# Editing a minibinder against an Imm63 domain protein

The surface this binder covers lies on an Immunity protein 63 domain-containing protein from Streptomycetaceae. It consists mainly of helices and a neighboring strand, with aromatic and aliphatic side chains bordered by acidic ones. The 63-residue binder lays two helices across it.

Target sequence: MALEVSPELREILREPFGGGEGNPGFSFREIEFIIADRKLLLVGVAKISYQGSDETWRIPLSFEEEDYRAALASSPRPALEWFAMVVRENVIEWWHTRRLEPNMPFPARRLA

Starting binder: DRLERFKELMLYGVDEGFSVEKIRFAYRFYMRQKENRGIKISKEEKKEIKKILNYAISLVEKR

Here is the predicted structure of the unmutated complex.
Amino acid sequence: MALEVSPELREILREPFGGGEGNPGFSFREIEFIIADRKLLLVGVAKISYQGSDETWRIPLSFEEEDYRAALASSPRPALEWFAMVVRENVIEWWHTRRLEPNMPFPARRLA
Amino acid sequence: DRLERFKELMLYGVDEGFSVEKIRFAYRFYMRQKENRGIKISKEEKKEIKKILNYAISLVEKR
Repeated sequence: MALEVSPELREILREPFGGGEGNPGFSFREIEFIIADRKLLLVGVAKISYQGSDETWRIPLSFEEEDYRAALASSPRPALEWFAMVVRENVIEWWHTRRLEPNMPFPARRLA
Repeated sequence: DRLERFKELMLYGVDEGFSVEKIRFAYRFYMRQKENRGIKISKEEKKEIKKILNYAISLVEKR
């Protein structure tokens, strides 16, 4: 069975976030599910705006497919919004601590 | 503060009436993303995060 990002989750994740108190502004332009290295990835291509500069990053988020199907695939909008809050929190924290690590399984990559 | 923001995240799930299963899922996803991004969480912080998780679960179980 093919796994697709629900239209509601895609809509929720595309909403811009961040931008306050020393944080960049973030907006996801593309959001897809892929399977890599036997892990399910939600992959976002995000525009990151900070101090007049724009960067574009490919940011993979991994999780177990079973957890997604059990917890999120048929969940109502408030649960999807909650999931999006977790995603946003991790992306903001990643930005403040980001670096390329040789042992990271699914690193973020700058595209532009 | 990370601990305060995590507490807000957990309590949001409690207030929205989510199940223990969904709360545990959010915790697992949160921790997995820290690991995958190389974000280090001290042993002391992990203990505090677990206390917050268990507190949230206890609130759900009292409902």

Every structure and outcome here is computed, and none is measured in an assay. Each design makes one edit to the template, the best binder so far, which is initially the starting sequence.

## Design 1: A26M

The binder's A26, in helix 2, rests against the target's W82. As a variant of the template, A26M is predicted to be a much stronger binder.

Methionine keeps that contact and probably fills the space beside the ring better. Elsewhere, the binder's Y12, E16 and F29 gain packing, while F18 loses some and R28 and R32 each lose a salt bridge, so the effect may not be purely local. A26M joins the template.

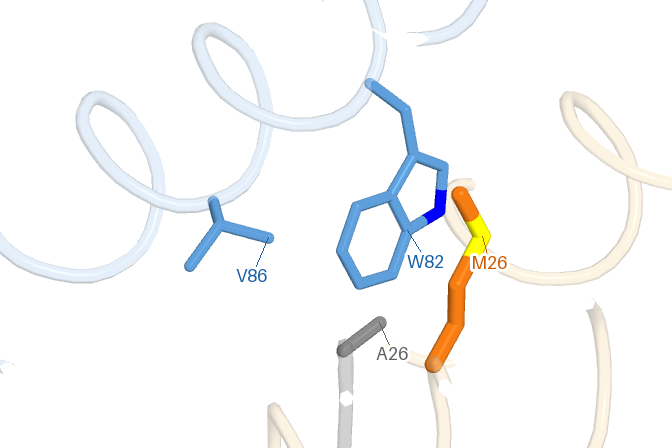
A26M beside the target's W82 and V86, with the old side chain gray, the new one orange and target residues blue. Only one of the repeated predictions is pictured each time, with dashes for its possible hydrogen bonds; the text counts only contacts that most of the models share.

## Design 2: M26L

The binder's M26 packs against the target's W82. With the template as the baseline, M26L leaves predicted affinity about the same.

Leucine also reaches W82, although the binder's F18 loses touch with it and R37 loses a hydrogen bond. Either larger hydrophobic side chain seems to serve here. The template keeps methionine.

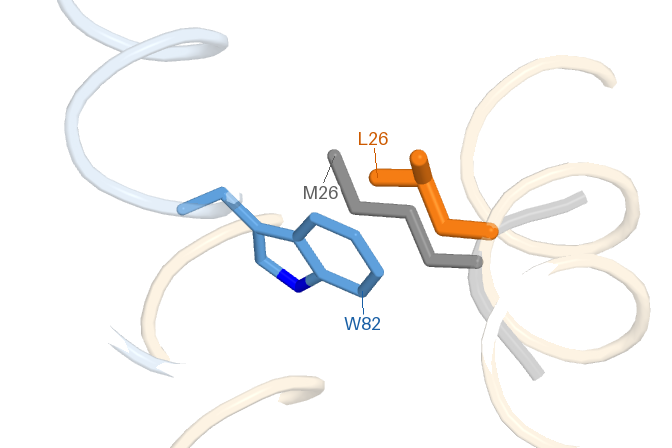
M26L beside the target's W82.

## Design 3: F18W

The binder's F18, in the loop between its helices, lies against the target's P78 and W82. In the model, F18W renders the binder far less sticky toward the target.

No reliable placement emerges, so new contacts cannot be read. The larger ring may not fit here. F18 stays.

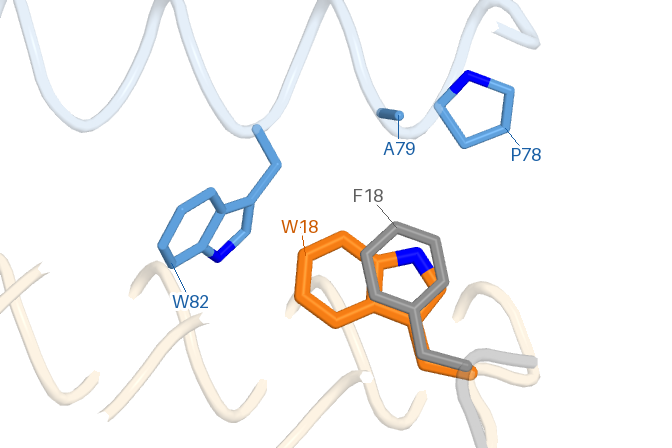
F18W overlaid on the template's pose, with the target's P78, A79 and W82.

## Design 4: Q33Y

The binder's Q33, in helix 2, touches the target's F63 and hydrogen-bonds to N90 and the backbone of S62. The Q33Y variant is predicted to be a much weaker binder.

Its position on the target is uncertain. A bulky phenol probably cannot reproduce the amide's link between strand and helix. Q33 stays.

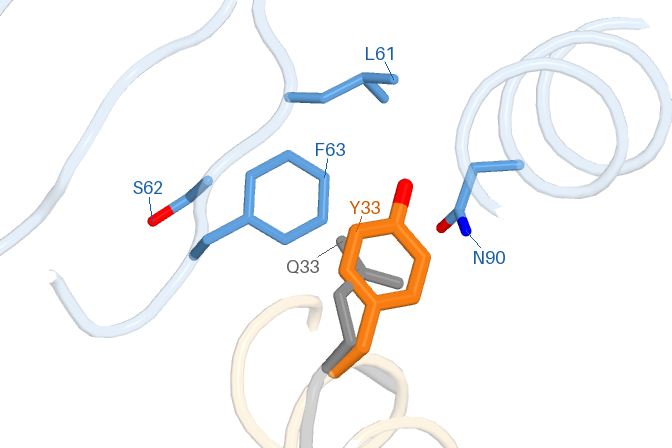
Q33Y overlaid on the template's pose, with the target's S62, F63 and N90.

## Design 5: R32A

The binder's R32, in helix 2, packs against the target's E64 and D67 and forms salt bridges with E66 and D67. Against the template, R32A sharply lowers predicted affinity.

The model finds no convincing arrangement. Alanine presumably lacks both the reach and the charge for this acidic patch. R32 stays.

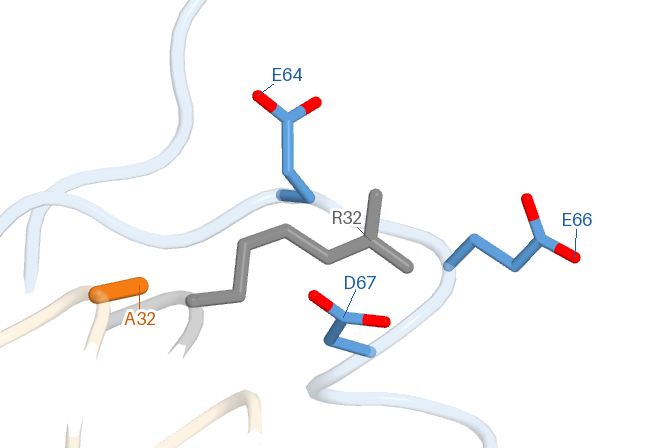
R32A near the target's E64, E66 and D67.

## Design 6: R37Q

The binder's R37, late in helix 2, packs against and hydrogen-bonds to the target's N90, and pairs with E93. R37Q makes the modelled binder stickier.

Glutamine instead touches the target's L61 and hydrogen-bonds to the backbone at P60 and S62. A shorter, neutral amide may suit this strand edge well enough to outweigh the lost salt bridge. R37Q joins the template.

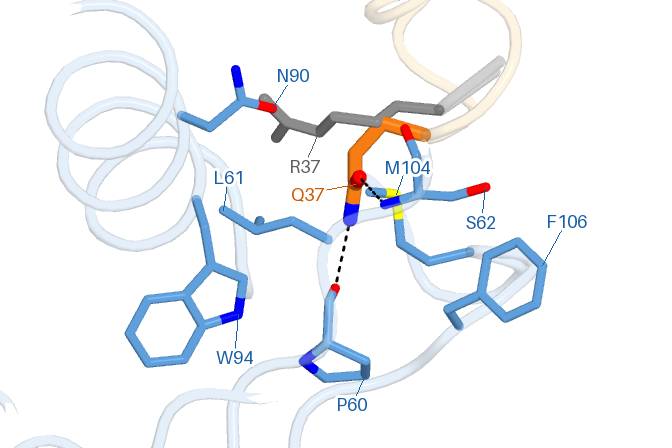
R37Q among the target's P60, L61, S62 and N90.

## Design 7: Y12N

The binder's Y12, in helix 1, covers the target's P78, E81, W82 and M85. With Y12N, the design is expected to be a far weaker binder.

It has no dependable pose, probably because a small polar side chain cannot replace the ring's broad packing. Y12 stays.

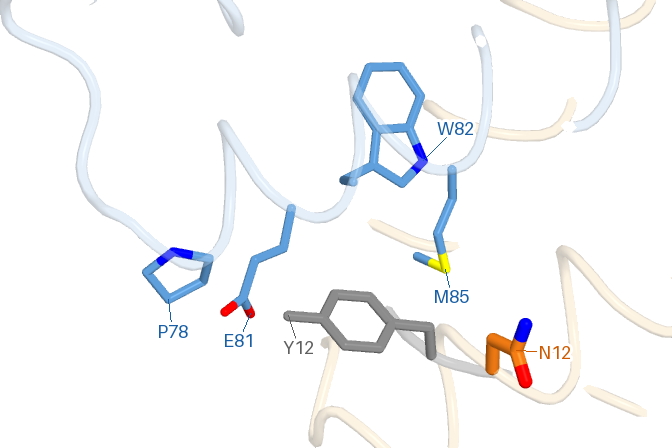
Y12N near the target's P78, E81, W82 and M85.

## Design 8: R32N

In the current template, the binder's R32 forms salt bridges with the target's E66 and D67. R32N takes predicted affinity far below that baseline.

Asparagine makes no consistent contact, and the binder's Q33 loses its hydrogen bond to the target's N90. As with alanine, the likely problem is missing length and charge. R32 stays.

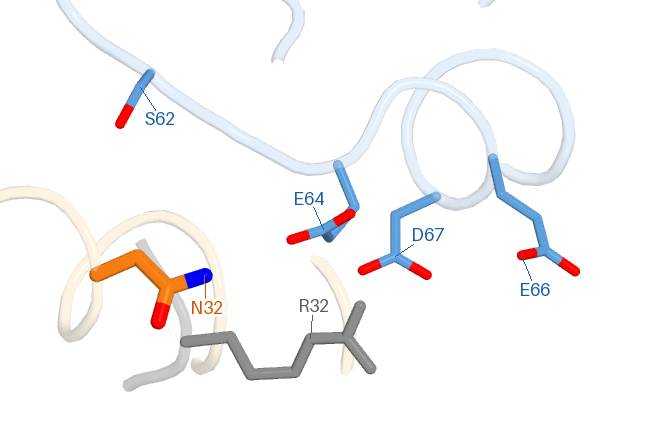
R32N near the target's E64, E66 and D67.

## Design 9: R5I

The binder's R5, in helix 1, lies along the target's E89 and forms salt bridges with E89 and E93. R5I leaves the binder much less sticky in the prediction.

Isoleucine finds no lasting partner, probably because it offers nothing to the carboxylates. The binder's Y30 and Q33 also lose contacts, with the target's E89 and N90 respectively. R5 stays.

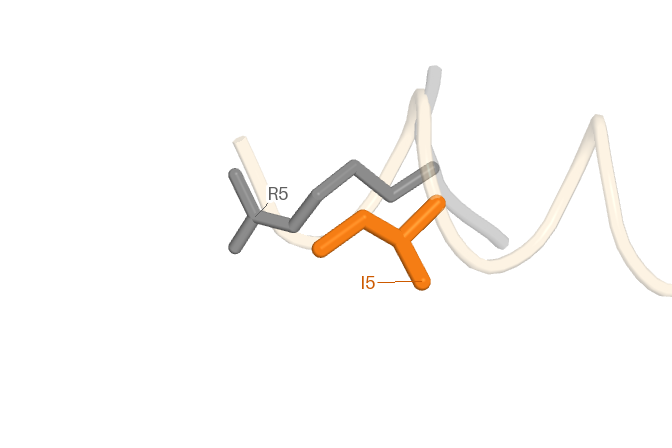
R5I with the old binder overlaid on the new pose, where no target residue is close enough to draw.

## Design 10: F29Y

The binder's F29, in helix 2, nestles among the target's F63, D67, A71, W82, F83 and V86. F29Y is computed to be a much weaker binder than the template.

The complex cannot be placed with confidence. The added hydroxyl may crowd this largely nonpolar pocket or be buried without a partner. F29 stays.

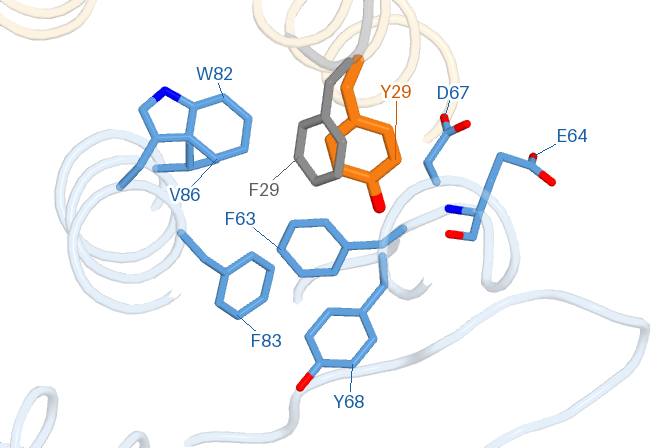
F29Y overlaid on the template's pose, with the target's F63, W82, F83 and V86.

## Design 11: Q37I

The binder's Q37 touches the target's L61 and hydrogen-bonds to the backbone at P60 and S62. Relative to the template, Q37I greatly reduces predicted affinity.

Isoleucine only packs against the target's N90, and the binder's Q33 loses its hydrogen bond to that residue. Both glutamine and arginine can hydrogen-bond through their side chains, which this position seems to need. Q37 stays.

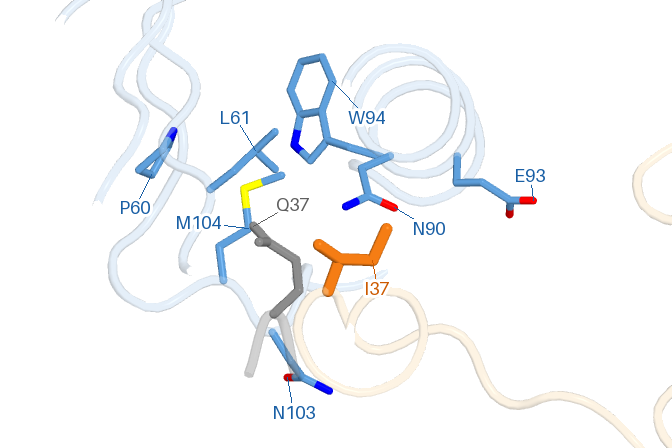
Q37I among the target's P60, L61 and N90.

## Design 12: K22P

The binder's K22, early in helix 2, hydrogen-bonds to the backbone of the target's A71. K22P renders the modelled binder far less sticky.

No trustworthy pose results. Proline cannot donate that bond and may also distort the helix. K22 stays.

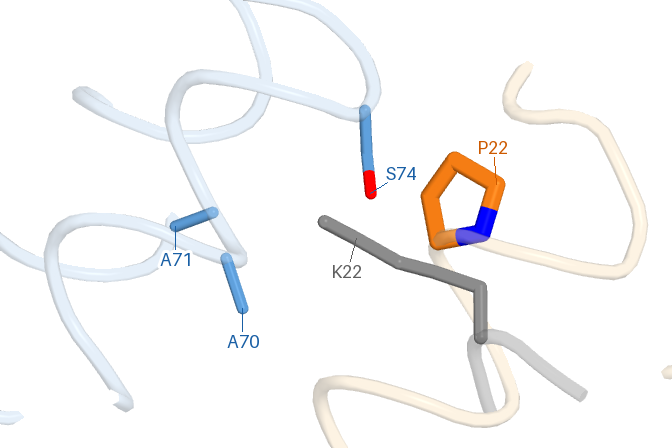
K22P near the target's A70, A71 and S74.

## Design 13: R2Y

The binder's R2, at the start of helix 1, forms a salt bridge with the target's E93. The R2Y variant is predicted to bind much more weakly.

Its placement is unresolved. Losing the positive charge beside E93 may contribute. R2 stays.

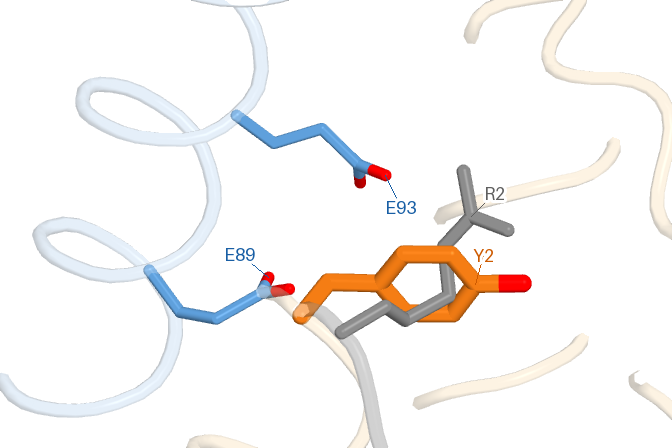
R2Y overlaid on the template's pose, with the target's E89 and E93.

## Design 14: R2K

Lysine now replaces the same binder arginine, the partner of the target's E93. From the template's baseline, R2K lowers predicted affinity steeply.

Again the pose is uncertain, so charge alone does not seem sufficient. Arginine's reach or forked guanidinium group may matter, though the contacts do not settle this. R2 stays.

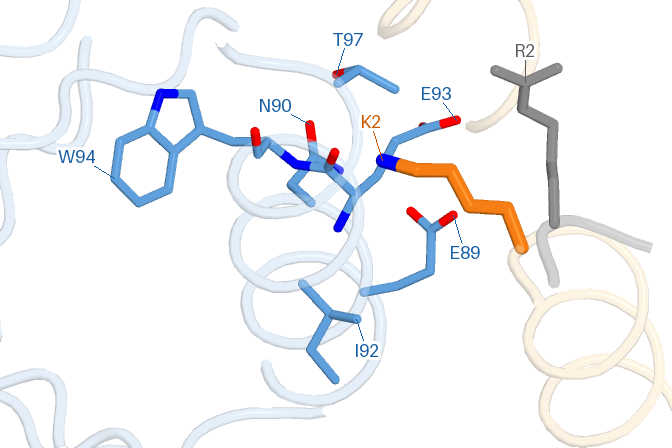
R2K overlaid on the template's pose, with the target's E89, N90 and E93.

## Design 15: Q33L

The binder's Q33 still links the target's S62 backbone to N90 while touching F63. In the calculation, Q33L makes the binder much less sticky.

The model cannot seat it reliably. Leucine is close to glutamine in size, so this result and Q33Y together suggest that the amide's hydrogen bonds matter. Q33 stays.

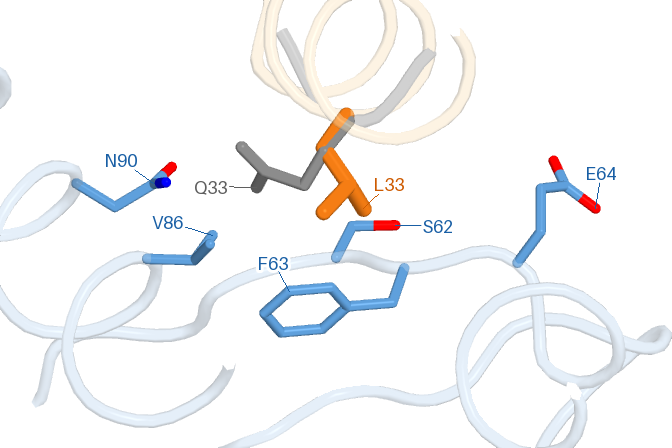
Q33L overlaid on the template's pose, with the target's S62, F63 and N90.

## Design 16: L9Y

The binder's L9, in helix 1, sits against the target's W82, M85 and V86. As a variant of the template, L9Y is expected to be a far weaker binder.

No clear binding mode appears. Tyrosine may be too long and polar for this close hydrophobic contact. L9 stays.

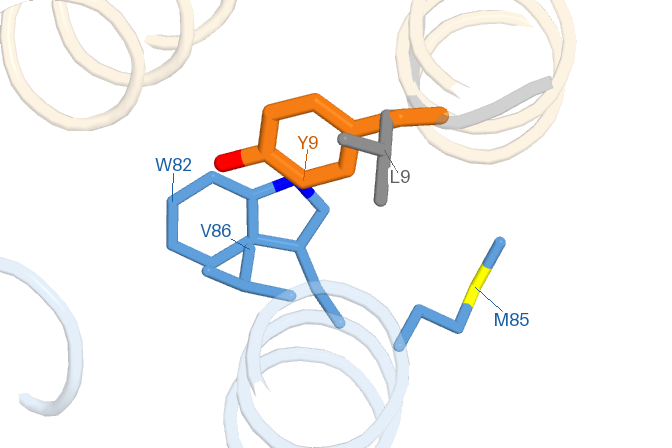
L9Y overlaid on the template's pose, with the target's W82, M85 and V86.

## Design 17: K22R

The binder's K22 donates a hydrogen bond to the backbone of the target's A71. With the template as the baseline, K22R raises predicted affinity.

Arginine bonds to the backbone of both A70 and A71 and packs against A71. Its guanidinium probably spans neighboring carbonyls better than lysine can, while proline offers no donor at all. The binder's N36 also gains a hydrogen bond to the target's S62 backbone, and Y30 loses contact with E89. K22R joins the template.

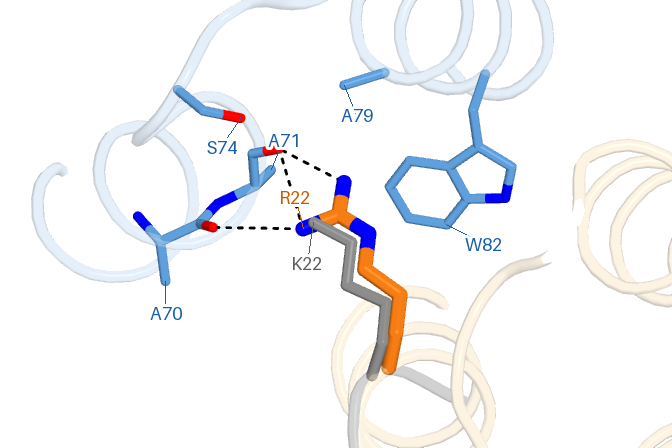
K22R beside the target's A70 and A71.

## The resulting binder

The best design carries A26M, R37Q and K22R. It is predicted to bind far better than the starting sequence, with a confidently modelled interface.

Final binder: DRLERFKELMLYGVDEGFSVERIRFMYRFYMRQKENQGIKISKEEKKEIKKILNYAISLVEKR

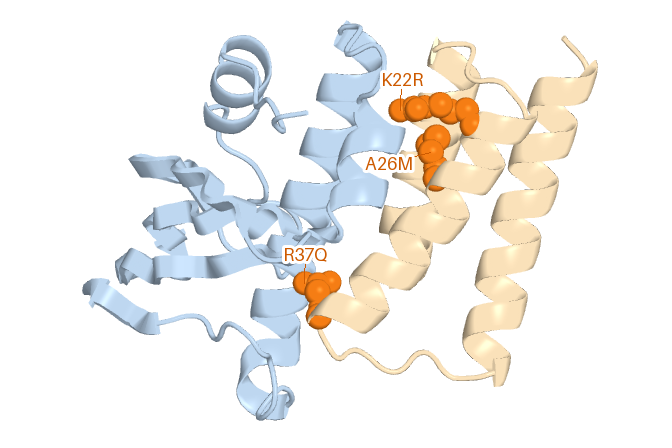
The final complex, with the target pale blue, the binder pale orange and the edited side chains R22, M26 and Q37 as orange spheres.

## What this target wants

The predictions favor closely fitted hydrophobic packing around the target's W82, F63, M85 and V86. On the binder, that means L9, Y12, F18 and F29, with methionine or leucine at 26.

Around this core, they favor arginine at binder positions 2 and 5 for the target's E89 and E93, at 32 for the acidic patch around D67, and at 22 for the A70 and A71 backbone. Glutamine is preferred at binder positions 33 and 37, between the target's strand and N90. In the final model, Q37 contacts the target's N90 and E93 rather than the strand, so its exact partners are uncertain.

The predictions argue against enlarging binder residues 9, 18 or 29, shrinking 12 or 32, placing proline at 22, or trading the arginines and glutamines above for hydrophobic side chains. Even lysine appears to be a poor substitute for arginine at position 2.